# Substitutions in an antibody Fv modelled against an ArsR/SmtB family transcription factor

The target is a bacterial transcription factor of the ArsR/SmtB family. Its site centers on a helix, the loop that follows it and the start of the next helix.

Target sequence: MVEQLNDLDATFGALSDPSRRAMLAELTLGERSVSDLAAPLSMSLAGASKHVQVLERAGLVRRRKHGRQQMIALDAARLKRAHDWLDKYRVFWSSAHYALEQALKEEKSDEHGRSA

Starting Fv: VH: QVQLPESGPRLVKPSETLSLTCSVSGESISDDSNLWTWIRQHPGKGLEWIGNINYEGLSVYSPSLKTRLTISIDTSKNQFYLRLNSATAADTAVYYCARLRLIEVGDSYRPYVMDVWGQGTTVTVSS VL: DIVMTQSPLSLPVTPGEPASISCRSSQSLQLSNGINRLDWYLQKPGQSPQLLIYLASNRASGVPDRFSGSGSGTYFTLKISRVEAEDVGVYYCMQSYQLPITFGQGTKVEIK

Here is the predicted structure of the unmutated complex.
């Protein structure tokens, strides 16, 4: 349980940076080296490496050796945990409109079924 | 073989939501080596990428559309979906779904390649 | 966004003769491992696009060997060694080097 809580905290911590989110998006096109991730973000190799380490520690990416290069690949399993946690709250984003619609339907139903 | 028929209303009124379905047949949409893609082609013009989604629901959207766009997936129905809110005449296009498949090239490099496209469905946004 | 520019936009051809289409990108499409994230598609009349060439130079399954791709970085070429009537349609280059994925404007190949 403690490890699962720490994993979720690490995931949201890693996602709290726009450069790291942009790196994850680029990785949806396939594996990239750290230098490949740095280039489209106009970022130094050292800066990109630090971001990748944060992503790796959070379990959001994996390294894969490919000859002398290390390729960074997306690991979406931990992202699913963050998505599932956020998904619990989706009903609240639309629930004001939904609740109003249900209340209006219930008023019509009460007129037909109760106020005969 | 793998087929990706698109379906949905052909006519959408301005300000309403454009909604399309891609039905995947010939393979499971839950294959973790695939991405599922929406592309559109405007009348007499070229192709525009809309977004991708994987079987777990991880999506990436075109920046030009992302404020109005939702792509979703239902693995139990073997389908994925496009929802584009607040439609305008600029959204009139032929809409394609497509598969990005992970392949192996040479020294175990594994890129995605967009190798299968649906037949396309025309959506007109008009009053 | 990476801008993909094709030339020519219209290419009338005589069957049996060669054809060549170019694609330029506003920035390099070459990854650090040397791979160019550039693909070519053909959209035949009334059909959806189909993959011809991936990663600049690899023919897709079932594509005849009269089609070849070459180039690197910012400049790529699709060649048809001997055009056949079935090769008519609109040819597109596409980059998947970085998001958003973008296409060239297309090259219409037609028999004159």
């Amino acid at each position: 349980m403690v490890e699962q809580l720490n994993d979720l905290d690490a995931t949201f911590g890693a996602l709290s940076d726009p450069s790291r989110r942009a790196m994850l998006a680029e990785l949806t096109l396939g594996e990239r080296s750290v230098s490949d991730l740095a280039a489209p973000l106009s970022m130094s190799l050292a800066g990109a490496s630090k971001h990748v380490q944060v992503l790796e520690r959070a379990g959001l990416v994996r390294r894969r050796k490919h000859g002398r290069q290390q390729m960074i690949a997306l690991d979406a399993a931990r992202l699913k945990r963050a998505h599932d946690w956020l998904d619990k709250y989706r009903v609240f984003w639309s629930s004001a409109h939904y609740a109003l619609e249900q209340a209006l339907k219930e008023e019509k139903s009460d007129e037909h079924g109760r106020s005969a | 073989q793998v087929q990706l028929p698109e379906s949905g209303p052909r006519l959408v009124k301005p300000s309403e939501t454009l909604s399309l379905t891609c039905s995947v047949s010939g393979e499971s949409i839950s294959d973790d080596s695939n991405l599922w893609t929406w592309i559109r082609q405007h009348p007499g013009k070229g192709l525009e990428w809309i977004g991708n989604i994987n079987y777990e629901g991880l999506s990436v959207y075109s920046p030009s559309l992302k404020t109005r766009l939702t792509i979703s997936i239902d693995t139990s129905k073997n389908q994925f979906y496009l929802r584009l809110n607040s439609a305008t005449a600029a959204d009139t296009a032929v809409y394609y779904c497509a598969r990005l498949r992970l392949i192996e090239v040479g020294d175990s490099y594994r890129p995605y390649v967009m190798d299968v496209w649906g037949q396309g469905t025309t959506v007109t946004v008009s009053s | 966004d990476i801008v993909m520019t094709q030339s020519p936009l219209s290419l009338p051809v005589t069957p049996g003769e060669p054809a060549s289409i170019s694609c330029r990108s506003s920035q390099s499409l070459q990854l650090s491992n040397g791979i160019n994230r550039l693909d070519w598609y053909l959209q035949k009349p009334g059909q959806s696009p189909q993959l011809l060439i991936y990663l600049a130079s690899n023919r897709a399954s079932g594509v005849p060997d009269r089609f070849s791709g070459s180039g690197s970085g910012t400049y790529f070429t699709l060649k048809i060694s001997r055009v056949e009537a079935e090769d008519v349609g609109v040819y597109y280059c596409m980059q998947s080097y970085q998001l958003p994925i973008t296409f060239g404007q297309g090259t219409k190949v037609e028999i004159k």

The prefixes H: and L: mark the binder's heavy and light chains, each numbered sequentially, and unprefixed residues belong to the target. All structures and outcomes are computed, not measured. Each step modifies the best design so far, called the reference, and is carried forward only if it improves on it.

## Step 1: H:R110F

H:R110, in CDR-H3, lies near the like-charged R64. Phenylalanine here is a large predicted loss for binding. The variant has no reliable pose, and the starting contacts do not explain why removing an apparent repulsion hurts.

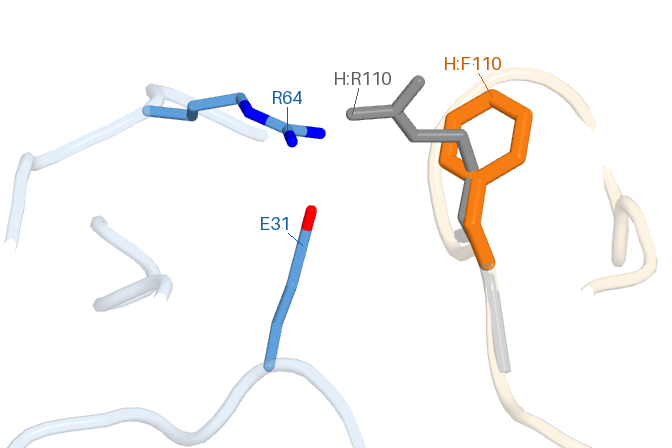
H:R110F beside E31 and R64, with the old side chain gray, the new one orange and target residues blue. Dashes in these pictures mark polar contacts in a single prediction; some don't hold up in repeat predictions, and the text doesn't count them.

## Step 2: H:Y109H, H:Y112F and L:Y97F

In CDR-H3, H:Y109 rests against E31, and H:Y112 against L29 and G30. The backbone of L:Y97, in CDR-L3, hydrogen-bonds to R32. In this model, the substitutions appear to leave the binder worse at binding the target. The complex is too uncertain to interpret, and no single change can be blamed.

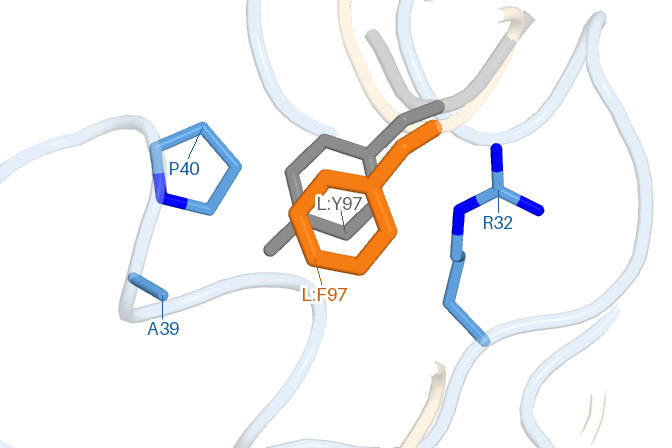
L:Y97F with R32, A39 and P40.

## Step 3: H:L58F, H:P111Q and L:N58Y

H:L58, in CDR-H2, only grazes T28, L74 and L79, while H:P111 (CDR-H3) and L:N58 (CDR-L2) make no consistent contact. It seems that the combination is favorable to predicted binding, and it becomes the reference.

In a shifted pose, H:F58 packs against L24, T28, L74 and L79, and H:Q111 hydrogen-bonds to R32 and the E31 backbone. L:Y58 remains unengaged. H:L35 gains T28, H:E56 gains K80, H:V60 moves from T28 to A25, and H:Y109 leaves E31. Fuller coverage of a hydrophobic patch and new polar bonds to the loop may both contribute.

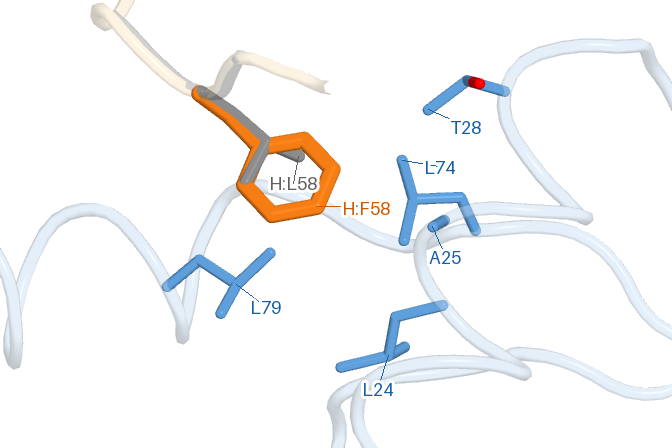
H:L58F among L24, T28, L74 and L79, with the old binder superposed on the new pose.

## Step 4: L:S32N and L:L99W

L:S32, in CDR-L1, hydrogen-bonds to S33, D36 and Q69. L:L99, in CDR-L3, sits against A25, E26 and L29, with its backbone bonded to E26. Given these substitutions, predicted binding drops sharply. No dependable pose emerges, though either larger side chain could crowd the interface.

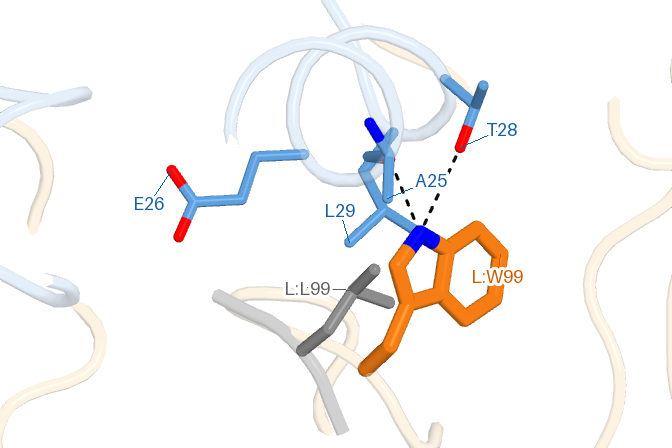
L:L99W with A25, E26 and L29.

## Step 5: H:R110F, L:L31Q and L:L99G

H:R110 now touches E31 and R64 and shares a main-chain hydrogen bond with E31. L:L31, in CDR-L1, lies against R32 and D36, and L:L99 against A25, E26 and L29. The set is a large computed loss for binding, and the binder's placement is uncertain. H:R110F, harmful alone earlier, may be enough to account for this.

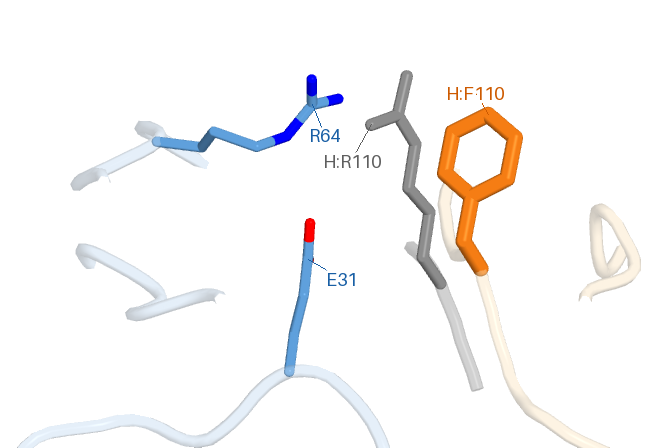
H:R110F near E31 and R64, with the variant superposed on the earlier pose.

## Step 6: H:R110K and L:L99V

These substitutions keep the charge beside E31 and R64 and the aliphatic character beside A25, E26 and L29. In the model, they appear to leave the Fv a poorer binder. L:V99 retains leucine's contacts, but the pose shifts: H:K110 loses E31 while staying near R64, and H:Y112 loses a main-chain bond with L29. A looser hold on the target loop is a plausible cause.

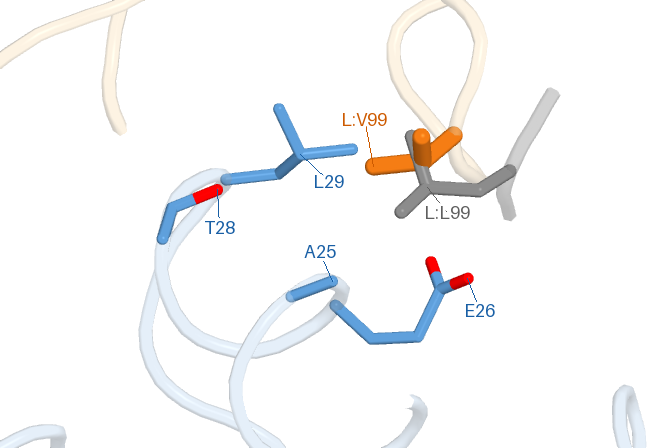
L:L99V with A25, E26 and L29.

## Step 7: L:R37K, L:S96N and L:L99F

L:R37, in CDR-L1, bonds to the L29 backbone and lies near R32. The backbone of L:S96 bonds to R32, and L:L99 covers A25, E26 and L29. Placed in the reference, the changes seem strongly unfavorable to predicted binding. No credible pose remains, and this step cannot separate their effects.

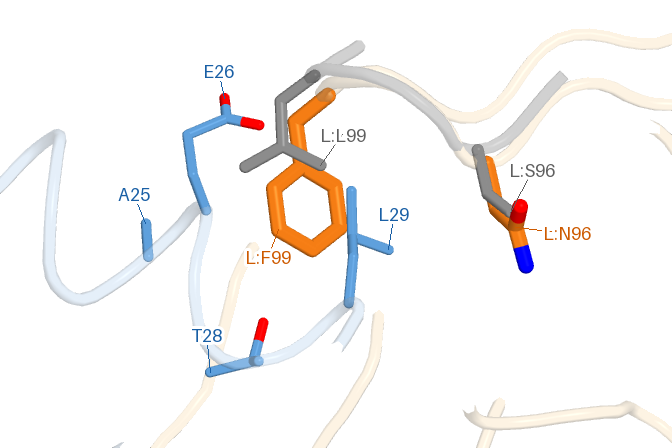
L:L99F and L:S96N with A25, E26, T28 and L29.

## Step 8: H:N54H, H:F58L and H:Q111Y

H:N54, in CDR-H2, brushes A76, H:F58 covers the hydrophobic patch, and H:Q111 bonds to E31 and R32. With all three replaced, modelled binding drops. H:H54 still only brushes A76, H:L58 loses L24 and T28, and H:Y111 lacks glutamine's hydrogen bonds. This supports the reading of step 3, again without isolating either position.

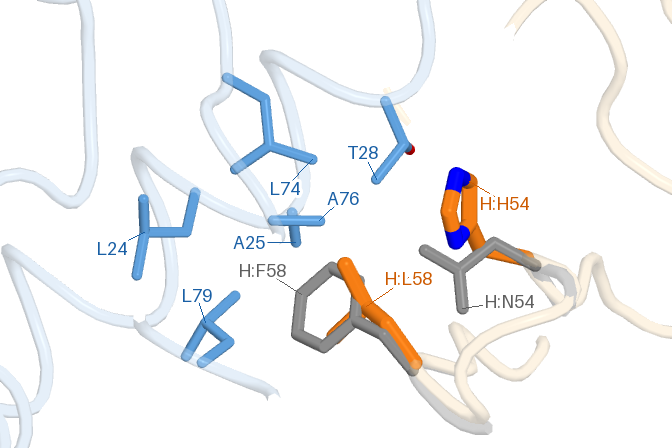
H:F58L and H:N54H with L24, T28, L74, A76 and L79.

## Step 9: H:R110K, L:L31N and L:S96A

H:R110 contacts E31 and R64, L:L31 contacts R32 and D36, and L:S96 bonds to R32 through its backbone. Replacing them is a large predicted loss for binding. The pose is unresolved, but all three positions border the same target loop, so their effects may accumulate.

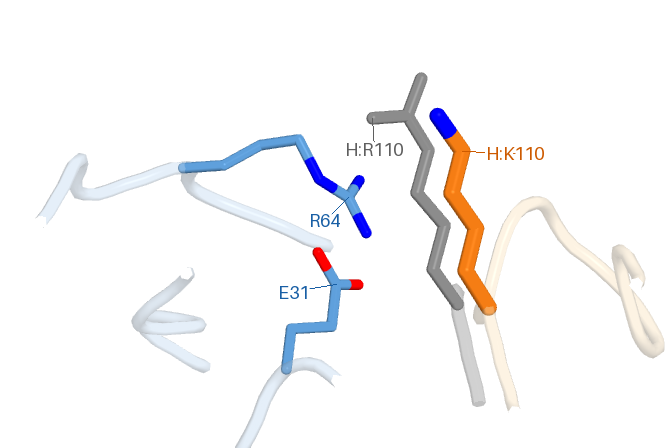
H:R110K with E31 and R64.

## Step 10: L:L99F

Only the leucine facing A25, E26 and L29 changes. In this model, L:L99F appears to leave the binder far worse at binding. No trustworthy pose is found. An aromatic ring is probably too bulky against this helix, which would also fit steps 4 and 7.

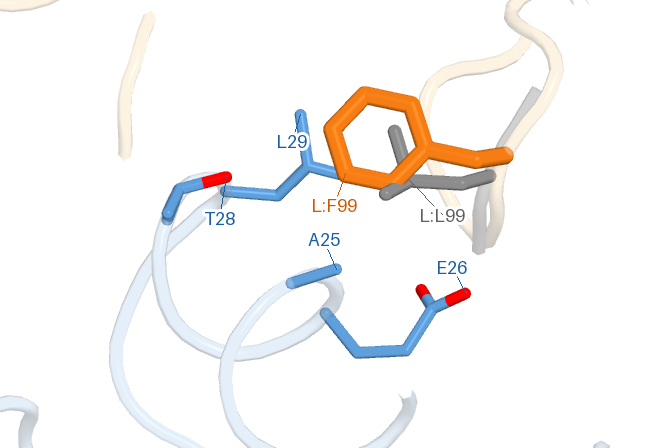
L:L99F with A25, E26 and L29.

## Step 11: H:N52T, H:Y112N and L:L99P

H:N52, in CDR-H2, grazes T28. H:Y112 spans T28 to G30 and bonds to L29, backbone to backbone, while L:L99 meets A25, E26 and L29. The combination seems inconsequential for predicted binding, so the reference stands.

In a shifted pose, H:T52 makes no lasting contact, and H:N112 keeps the L29 bond and adds one to the G30 backbone. L:P99 preserves the packing but loses the E26 bond, consistent with proline's lack of an amide hydrogen. Gains and losses may cancel.

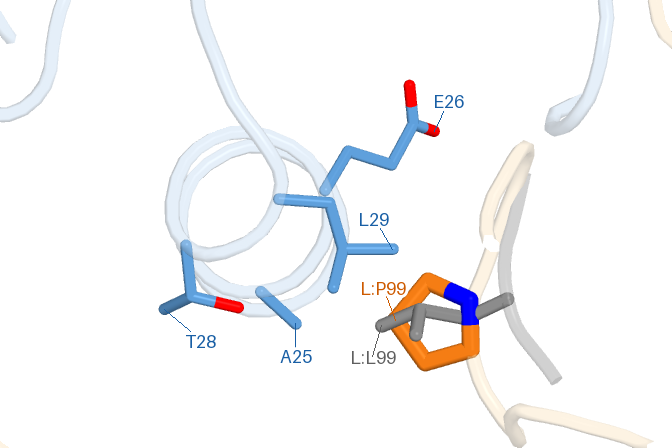
L:L99P with A25, E26 and L29.

## Step 12: L:Y97R

L:Y97 engages the target only through its backbone bond to R32. Given arginine here, predicted binding rises, and the variant becomes the reference. L:R97 keeps that bond and adds one to the D36 backbone, while H:E56 gains contact with A76. The reach of this long hydrogen-bond donor apparently outweighs repulsion from nearby R32.

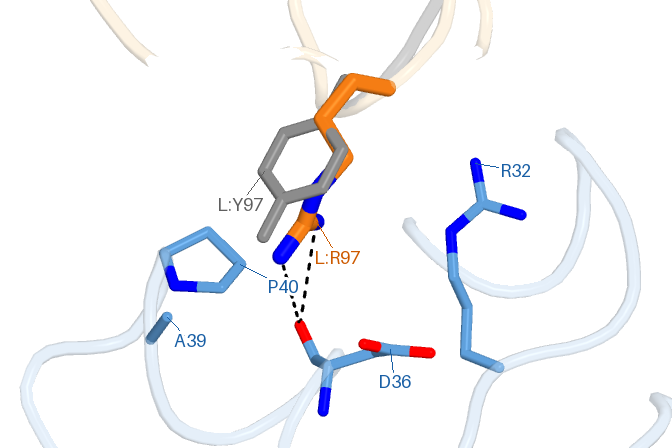
L:Y97R with R32, D36, A39 and P40.

## Step 13: H:R110F and H:Y112D

In this reference, H:R110 forms a salt bridge as well as a main-chain bond with E31, and H:Y112 lies along T28 to G30. The pair is a large computed loss for binding, leaving no reliable pose. Phenylalanine cannot form the salt bridge, which may matter, and aspartate's share is unknown.

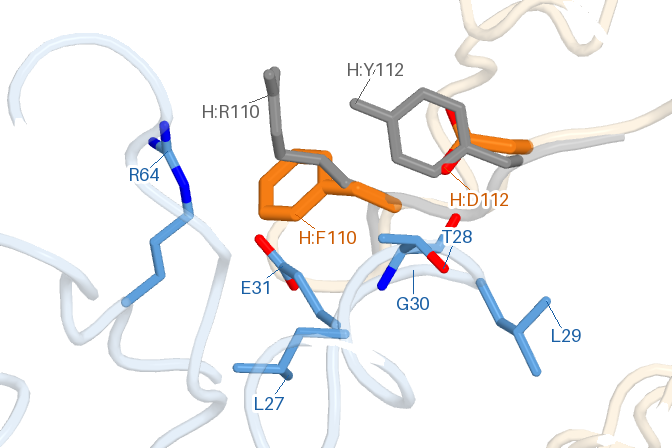
H:Y112D and H:R110F near L27 to E31 and R64, with the variant superposed on the earlier pose.

## Step 14: H:D107G

H:D107, in CDR-H3, has no persistent target contact. In the model, glycine appears to leave the binder no better or worse, and aspartate is retained. H:G107 is equally unengaged, suggesting that this side chain contributes little.

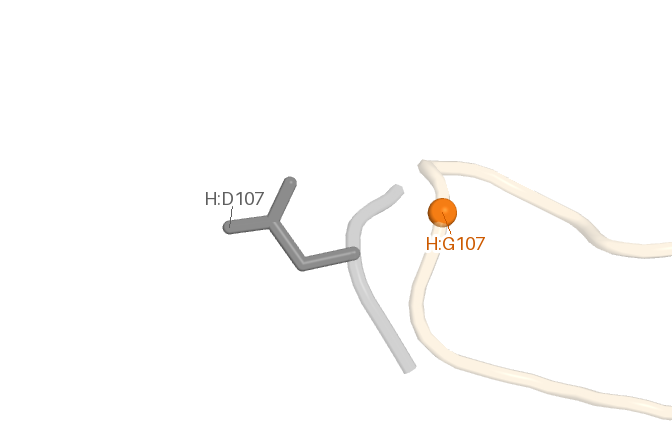
H:D107G, with no target residue near enough to be drawn.

## Step 15: H:E56Y and H:Y109S

H:E56, in CDR-H2, touches A76 and K80 and bonds to the K80 backbone. H:Y109 now touches and hydrogen-bonds to H66. It seems that the pair is favorable to predicted binding, and both substitutions are kept.

H:Y56 lies against A76, L79 and K80, with its backbone bonded to H83. H:S109 meets E31 and M71, and H:R110 gains another backbone bond to E31. The ring may extend CDR-H2 packing while serine lets CDR-H3 settle, but neither is tested alone.

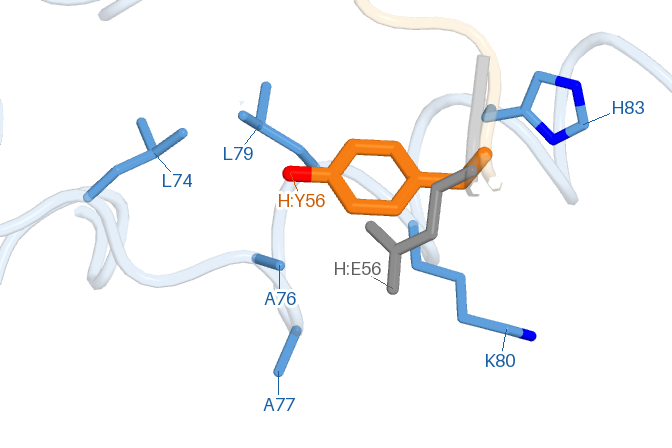
H:E56Y with A76, L79, K80 and H83.

## The resulting design

The best design carries H:E56Y, H:L58F, H:Y109S, H:P111Q, L:N58Y and L:Y97R. It is predicted to bind far better than the start, with a confidently modelled interface.

Final Fv: VH: QVQLPESGPRLVKPSETLSLTCSVSGESISDDSNLWTWIRQHPGKGLEWIGNINYYGFSVYSPSLKTRLTISIDTSKNQFYLRLNSATAADTAVYYCARLRLIEVGDSSRQYVMDVWGQGTTVTVSS VL: DIVMTQSPLSLPVTPGEPASISCRSSQSLQLSNGINRLDWYLQKPGQSPQLLIYLASYRASGVPDRFSGSGSGTYFTLKISRVEAEDVGVYYCMQSRQLPITFGQGTKVEIK

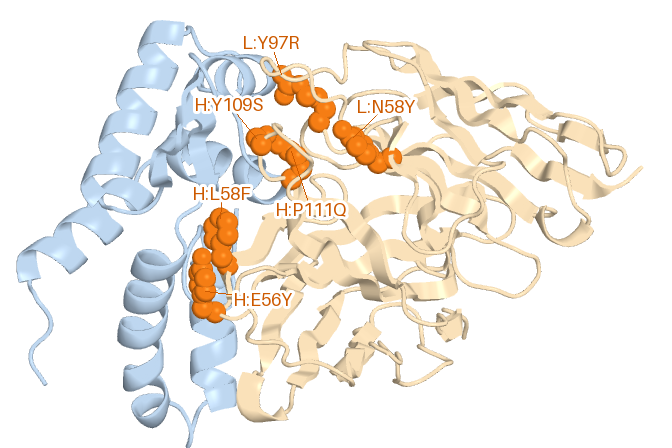
The final complex, with the target pale blue, the binder pale orange and substituted side chains as orange spheres.

## What the target asks of a binder

The predictions favor hydrogen bonding along the stretch from L29 to D36, with arginine at H:110 and L:97 and probably glutamine at H:111. L:S32, L:R37 and the backbones of H:112 and L:96 complete this network. Aromatic residues at H:56 and H:58 appear to suit the surface around L24, A76 and L79, although both arrive alongside other changes. Against A25, E26 and L29, position L:99 suits a modest aliphatic side chain such as leucine, with proline tolerated in one combination.

The clearest things to avoid are aromatic bulk at L:99 and phenylalanine at H:110. Lysine at H:110 and polar replacements of L:L31 also fare poorly, though only tested in combinations. A nearby like charge is not in itself a reason to remove an arginine at this site.